Client: This site on limonene-1,2-epoxide hydrolase mixes aromatic and aliphatic side chains with charged and polar ones. How can a nanobody cover the greasy surfaces while satisfying the polar groups?

The target is: MKFALLAMAVAFFSPTVWSQTCTTPSEAEHRKLRTPIETVTAFSAAFPKDNGTFAIRQWFTPRTVWVNEGVSTTTGIEEALAFLNRPGKSPDITAVHFDMLAIAADGNRVLTERLDRFVRKDGSSVAAVKVMGIFEVEGDCIVAWWDYFDVNFSKKISNTQK

The starting nanobody is: QVQLQESGGGLVQAGGSLRLSCAASERTFSELVLGWYRQAPGKEREFVATINSGGITNYADSVKGRFTISRDNAKNTVYLQMNSLKPEDTAVYYCAALVFGSTFFMGYWGQGTQVTVSS

Computed backbone of the complex, before any changes:
């Protein structure tokens, strides 16, 4: 206490580093809570919360590569969040839900067939996009994620934004 | 970048009508989800109407039966016909183009056009 006033929490020598919530492979050895499929399933189920922010902070690492084919590539948590929070929010679209149509794994790679639904606050759907996505998982962290979807929309978005 | 330009705003008496237009510069206009949104002073921007590429429309409850959204893909233009206008319809009206990817969407917005309904 005294020393601490405070608390320094200071103490802590890597408080910011410890804020990562998913477990690297070496730390996961003692905890082993999820398989790669379970990791992607949990990430997907969490994605609607805070419009993806919660899920990205919980499952990405500082080096995670996220590719939206033909549109963007981000590295790490902050670039991913900046992409999700780009201008152009519609006040009536509050969440994206991943409807998992099929999921399979080959080692640490998880292959998904999804219908990604954009919903209003009342739960009604504004749009749905069919997506084929591949994740790589290490420990219970997502370290890479590729999504493939209608290339005509992807190319148009990329061209008009740049 | 999708560029949108609204026109047709102005001052109108309660019970009157206005037709807003929004021209888009995008050659794949027919594939976009298009919409109208509005923002009254001191309030958040709110949904008014959308129309998808297949012509399916959705409206906010407050405007159903009075407003009609339509699109003309040959002219790259979306319209909002506003009938039976009320003072509470007073707002800046924004045209929007919504483009959807896998986990994200992009909204492109016009500059806005003022609609003022006097009692």
């Amino acid at each position: 206490m005294k020393f601490a006033l405070l608390a320094m929490a200071v103490a802590f020598f890597s408080p910011t580093v410890w804020s990562q919530t998913c477990t690297t492979p070496s730390e996961a050895e003692h905890r082993k809570l999820r398989t790669p499929i379970e990791t992607v399933t949990a990430f997907s189920a969490a994605f609607p919360k805070d419009n993806g922010t919660f899920a990205i902070r919980q499952w990405f690492t500082p080096r995670t590569v996220w590719v939206n084919e033909g549109v963007s590539t981000t590295t790490g948590i902050e670039e991913a969040l900046a992409f999700l929070n780009r201008p152009g929010k519609s006040p009536d679209i509050t969440a994206v839900h991943f409807d998992m149509l099929a999921i399979a794994a080959d080692g640490n790679r998880v292959l998904t067939e999804r219908l990604d639904r954009f919903v209003r606050k009342d739960g009604s759907s504004v749009a749905a996009v069919k997506v084929m996505g591949i994740f790589e998982v290490e420990g219970d962290c997502i370290v890479a994620w590729w999504d493939y979807f209608d290339v005509n929309f992807s190319k148009k978005i990329s061209n008009t934004q740049k | 970048q999708v560029q949108l330009q609204e026109s047709g705003g102005g001052l109108v008496q309660a019970g009157g009508s206005l037709r807003l237009s929004c021209a888009a510069s995008e050659r794949t206009f027919s594939e976009l989800v298009l919409g109208w949104y509005r923002q009254a002073p001191g309030k958040e921007r709110e949904f008014v109407a959308t129309i998808n590429s297949g012509g399916i429309t959705n409206y906010a409850d407050s405007v159903k039966g009075r407003f009609t959204i339509s699109r003309d893909n040959a002219k790259n233009t979306v319209y909002l016909q506003m009938n039976s206008l009320k003072p509470e319809d007073t707002a800046v009206y924004y045209c929007a183009a919504l483009v959807f990817g896998s986990t994200f969407f992009m909204g492109y917005w016009g500059q806005g056009t003022q609609v003022t309904v006097s009692s």

Consultant: Every structure and outcome here is computed, with no binding measured. Numbering is sequential along each chain, rather than by an antibody scheme. Initially, the binder's CDR3 loop makes most of the contact, and each mutant builds on the running best.

Client: Is the M106R mutant a stronger or weaker binder than the start?

Consultant: Weaker, by prediction, so the start stays. Met106 in CDR3 lies against target Arg86, whereas the mutant has no reliable placement. Charge repulsion is conceivable, but there are no new contacts to establish a cause.

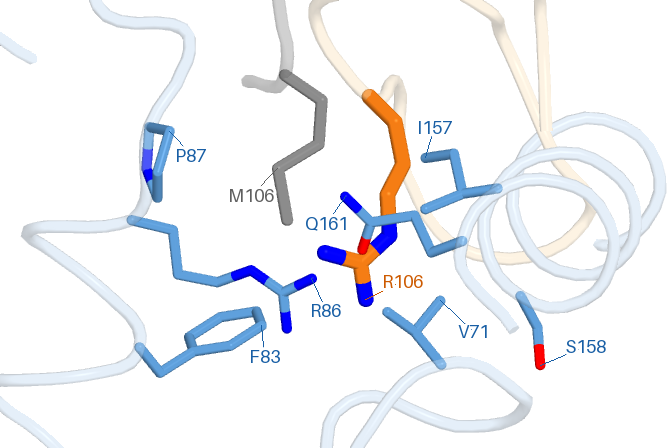
M106R overlaid on the earlier pose, with the old side chain gray, the new one orange, and target residues including Val71, Phe83 and Arg86 blue. Only one of the repeated predictions is pictured each time, with dashes for its possible hydrogen bonds; the discussion ignores those that don't recur across predictions.

Client: Is T103S good or bad news for binding?

Consultant: Good news: predicted binding rises, making this the running best. Thr103 in CDR3 sits among target Phe47, Trp66, Phe98 and Trp145. Serine keeps the hydroxyl, sheds a methyl and touches all but Trp66, while binder Val99 gains contact with target Phe153. The smaller residue may let the loop settle more comfortably.

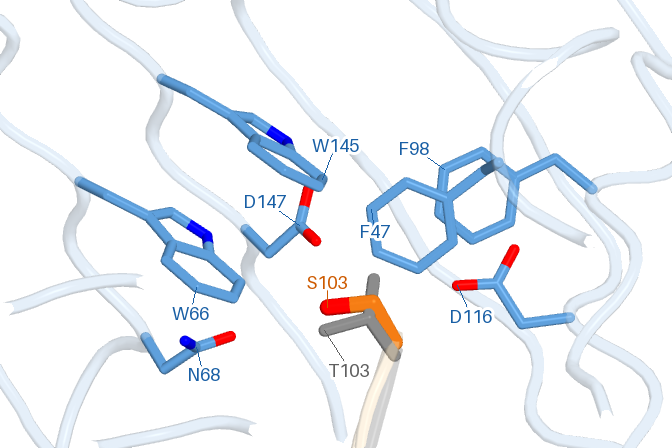
T103S with target Phe47, Trp66, Phe98 and Trp145.

Client: Is G54N+F100W expected to enhance or reduce affinity?

Consultant: It is expected to reduce it greatly, so neither stays. Gly54 in CDR2 has no lasting contact, while Phe100 in CDR3 rests on target Ile93, Phe118, Val126 and Ala127. The mutant cannot be placed with confidence. Tryptophan may be too bulky for that hydrophobic patch, though losing glycine could also strain CDR2.

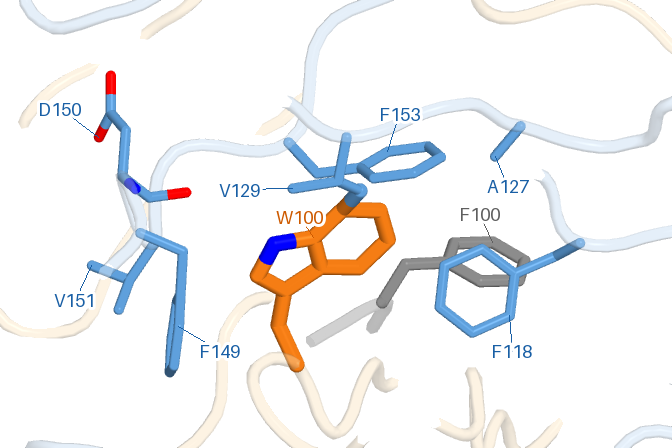
F100W with target Phe118, Ala127, Val129 and Phe149.

Client: How would I56L change engagement with the target?

Consultant: It leaves modelled engagement about unchanged, and the running best keeps isoleucine. Neither isomer makes steady target contact from this CDR2 position, which fits the flat result.

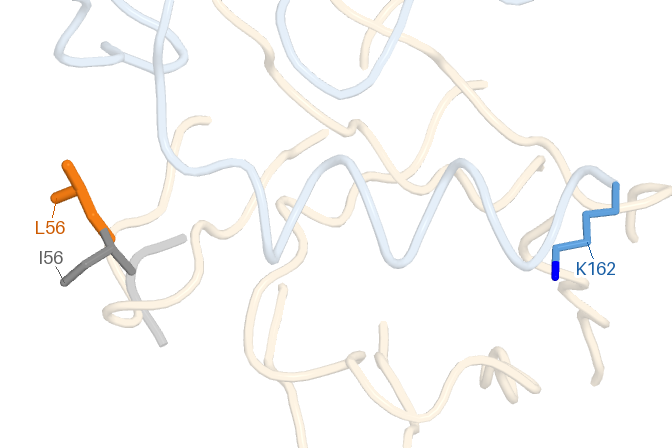
I56L with target Lys162.

Client: Give me a call on F100Y+S103M: keep, cut or indifferent?

Consultant: Cut; predicted binding worsens sharply. Binder Phe100 and Ser103 both touch hydrophobic surfaces, and the mutant has no dependable pose. Tyrosine brings a hydroxyl to a greasy patch, and methionine adds length among the target's aromatic rings. Either could be responsible.

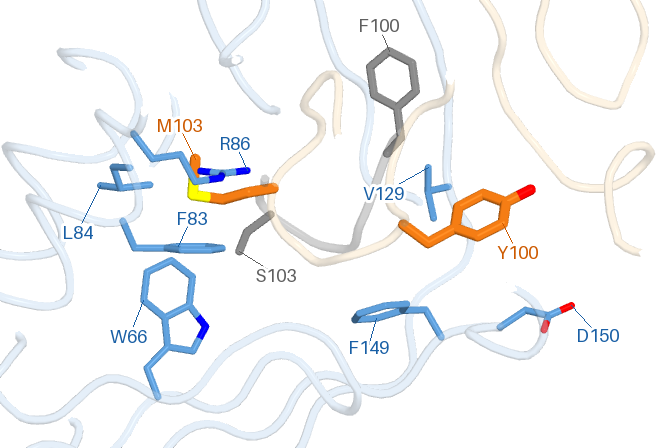
F100Y+S103M with target Trp66, Phe83, Val129 and Phe149.

Client: Is the N58D+M106R version a better binder than the running best?

Consultant: Yes, it is predicted to be better, and both substitutions carry forward. In CDR2, Asn58 already touches target Arg120, and aspartate adds a salt bridge. Binder Met106 only grazes target Val71 and Arg86; arginine hydrogen-bonds to the target's Phe83 backbone and lies against Arg86 despite their like charges. Binder Trp109 loses its hydrogen bond to the target's Gly88 backbone.

The salt bridge is a tempting explanation, since M106R alone fares worse. But that mutant still has Thr103, so neither substitution can take sole credit.

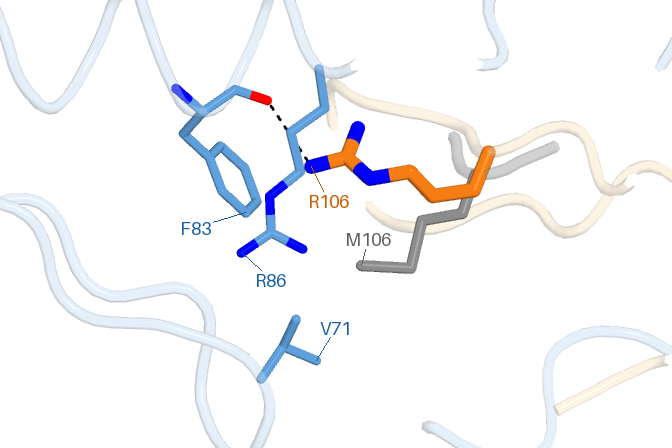
M106R with target Val71, Phe83 and Arg86.

Client: Is L32I+S103G stronger or weaker than the running best?

Consultant: Much weaker in the prediction, so it is dropped. Position 32 in CDR1 has no steady contact either way. Binder Ser103 touches target Phe47 and Phe98, whereas glycine hydrogen-bonds through its backbone to target Asp116. The pose shifts, and binder Asp58 stops packing against target Arg120. Glycine may loosen the loop, although L32I could contribute.

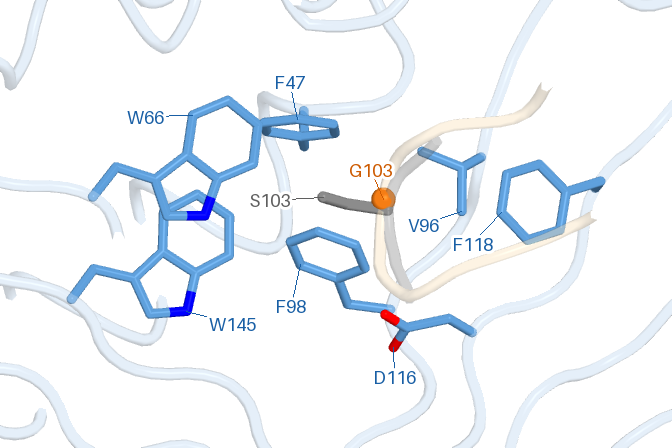
S103G with target Phe47, Phe98 and Asp116.

Client: Is E31I good or bad news for binding?

Consultant: Bad news: predicted binding suffers severely, so Glu31 stays. This CDR1 glutamate has no persistent target contact, yet with isoleucine the complex becomes uncertain. The contacts do not explain this.

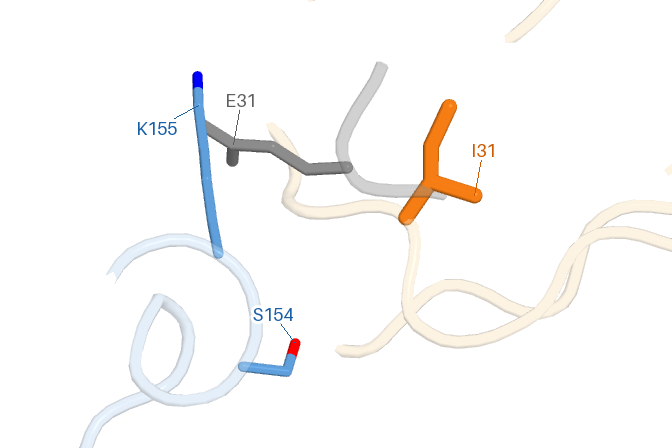
E31I with target Ser154 and Lys155.

Client: Is D58N+S102G expected to enhance or reduce affinity?

Consultant: A large reduction is expected, and both are discarded. Binder Asn58 gives up the salt bridge and only brushes target Arg120 and Ser125. Ser102 in CDR3 hydrogen-bonds to target Asn68 and Asp147 and nestles against Val131 and Phe149; glycine has no hydroxyl and makes only glancing contacts. Polar anchors disappear at both positions, so their costs cannot be separated.

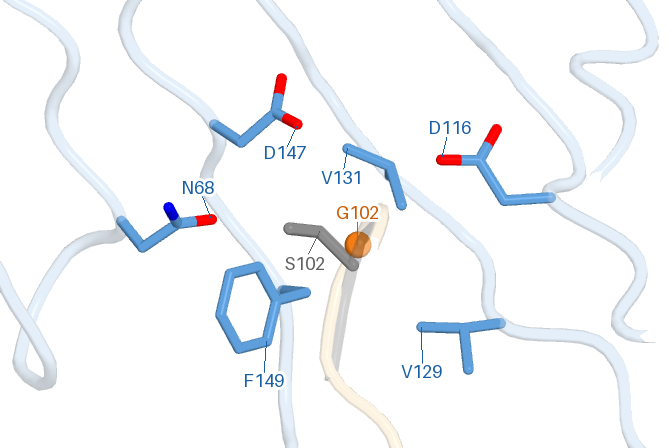
S102G with target Asn68, Val131, Asp147 and Phe149.

Client: How would D58Y+S102Y change engagement?

Consultant: It greatly weakens modelled engagement, so the running best stands. No trustworthy pose emerges. Tyrosine cannot replace binder Asp58's charge opposite target Arg120, and its ring probably struggles to fit where Ser102 meets target Asn68 and Asp147. Either substitution might account for the loss.

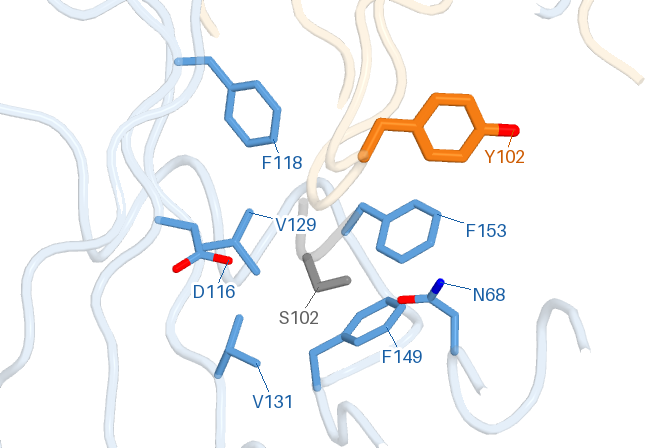
S102Y overlaid on the earlier pose, with target Asn68, Asp116, Val131 and Phe149.

Client: Your call on S53R+L98I: keep, cut or indifferent?

Consultant: Cut; computed binding falls steeply. Ser53 in CDR2 has no stable contact, and Leu98 in CDR3 just skims target Ser90 and Ile93. The mutant's placement is unresolved, and such sparse contacts leave the reason open.

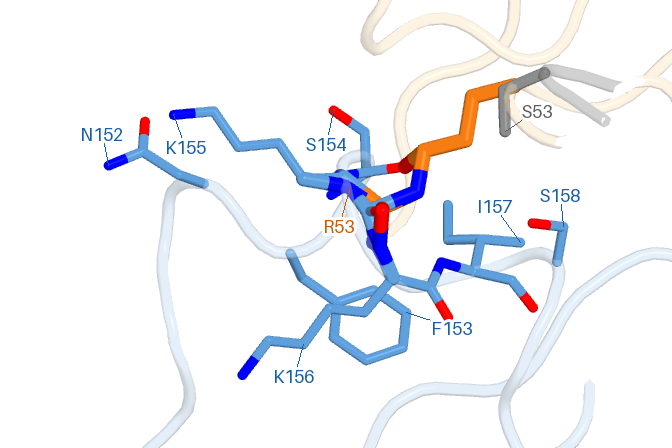
S53R with target Asn152, Phe153, Lys155 and Lys156.

Client: Is the S103M version a better binder than the running best?

Consultant: No, it is predicted to be far poorer, so serine stays. Binder Ser103 fits against target Phe47 and Phe98, while methionine yields no convincing pose. Here the substitution stands alone, suggesting that a hydrophobic side chain can be too long even for aromatic surroundings.

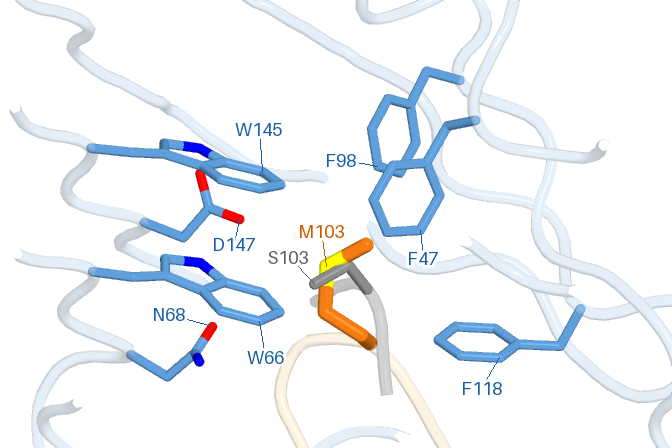
S103M with target Phe47, Trp66, Phe98 and Trp145.

Client: Is S103F stronger or weaker than the running best?

Consultant: Far weaker, as modelled, and it is set aside. Serine's fit against target Phe47 and Phe98 gives way to an uncertain complex. Limited room would explain why serine outperforms threonine, and why methionine and phenylalanine fare so poorly. The glycine mutant hints that some side chain is still needed.

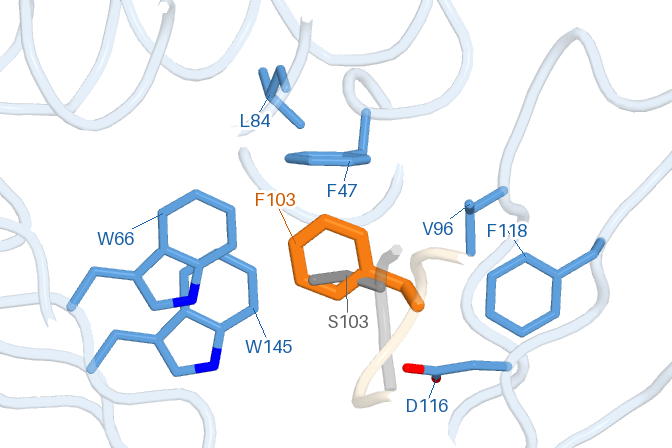
S103F with target Phe47, Trp66, Phe118 and Trp145.

Client: Is F104M good or bad news for binding?

Consultant: Bad news: predicted binding drops heavily, so Phe104 remains. This CDR3 ring sits against target Asn68, Val71, Phe83 and Phe149, and the mutant finds no reliable seating. Methionine is also hydrophobic, so the ring's flat, rigid shape probably matters.

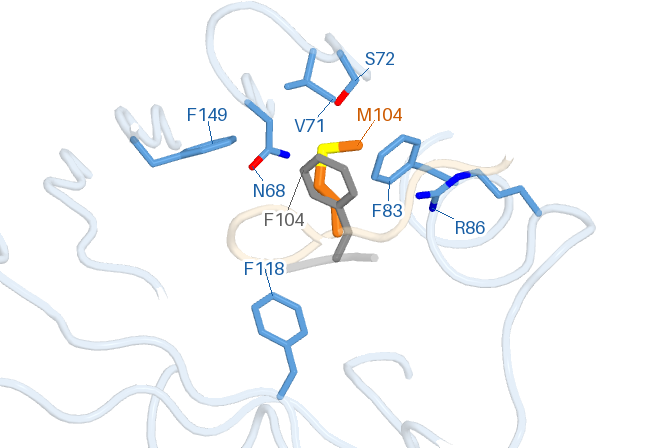
F104M with target Asn68, Val71, Phe83 and Phe149.

Client: Is F105Y expected to enhance or reduce affinity?

Consultant: It is expected to enhance it greatly, and this becomes the running best. Tyrosine preserves the CDR3 ring's contacts with target Lys89, Ser90, Ile93 and Phe118, and adds a hydrogen bond to the Ser90 backbone. Binder Trp109 also regains its bond to the target's Gly88 backbone. The hydroxyl plausibly secures this target loop without sacrificing packing.

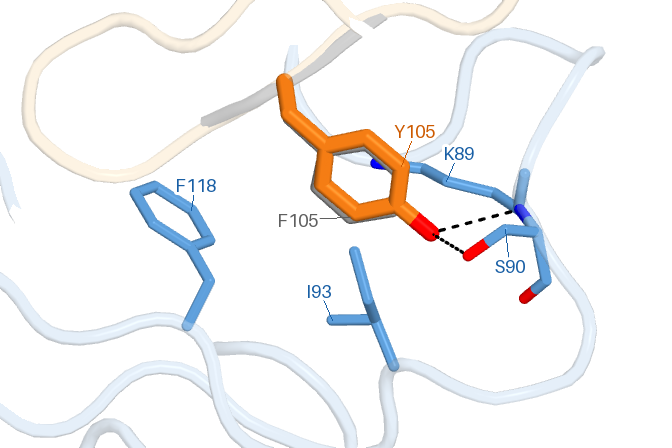
F105Y with target Lys89, Ser90, Ile93 and Phe118.

Client: Which design comes out best overall?

Consultant: The one carrying N58D+T103S+F105Y+M106R. It is predicted to bind far better than the start, with a confidently modelled interface.

Its sequence is: QVQLQESGGGLVQAGGSLRLSCAASERTFSELVLGWYRQAPGKEREFVATINSGGITDYADSVKGRFTISRDNAKNTVYLQMNSLKPEDTAVYYCAALVFGSSFYRGYWGQGTQVTVSS

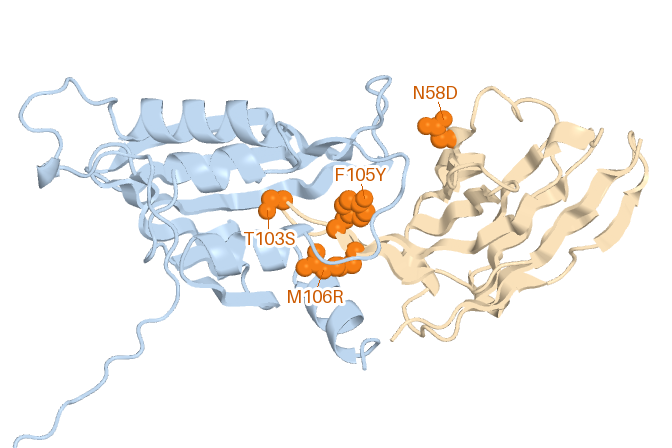
The final complex, with the target pale blue, the binder pale orange and the side chains that differ from the start as orange spheres.

Client: What does this target want from a binder?

Consultant: The predictions favor a CDR3 that combines aromatic rings with small polar residues. Binder Phe100 covers the patch around target Ile93 and Phe118, Phe104 meets target Phe83 and Phe149, and Tyr105 pairs ring packing with a bond to the target's Ser90 backbone. Serine suits binder position 102, bonding to target Asn68 and Asp147, and position 103, where space appears tight.

Around that core, the favored design sets an acid at 58 against target Arg120, together with Arg106 reaching the target's Phe83 backbone. Binder Gly107 and framework Trp109 hold the backbone of target Gly88, while framework Tyr37 bonds to target Asp92.

The predictions argue against bulk at binder position 103, trading the ring at 104 for methionine, and isoleucine at 31. Larger rings at 100, glycine or tyrosine at 102, glycine at 103 and losing the acid at 58 also look unfavorable, though that evidence comes only from paired substitutions.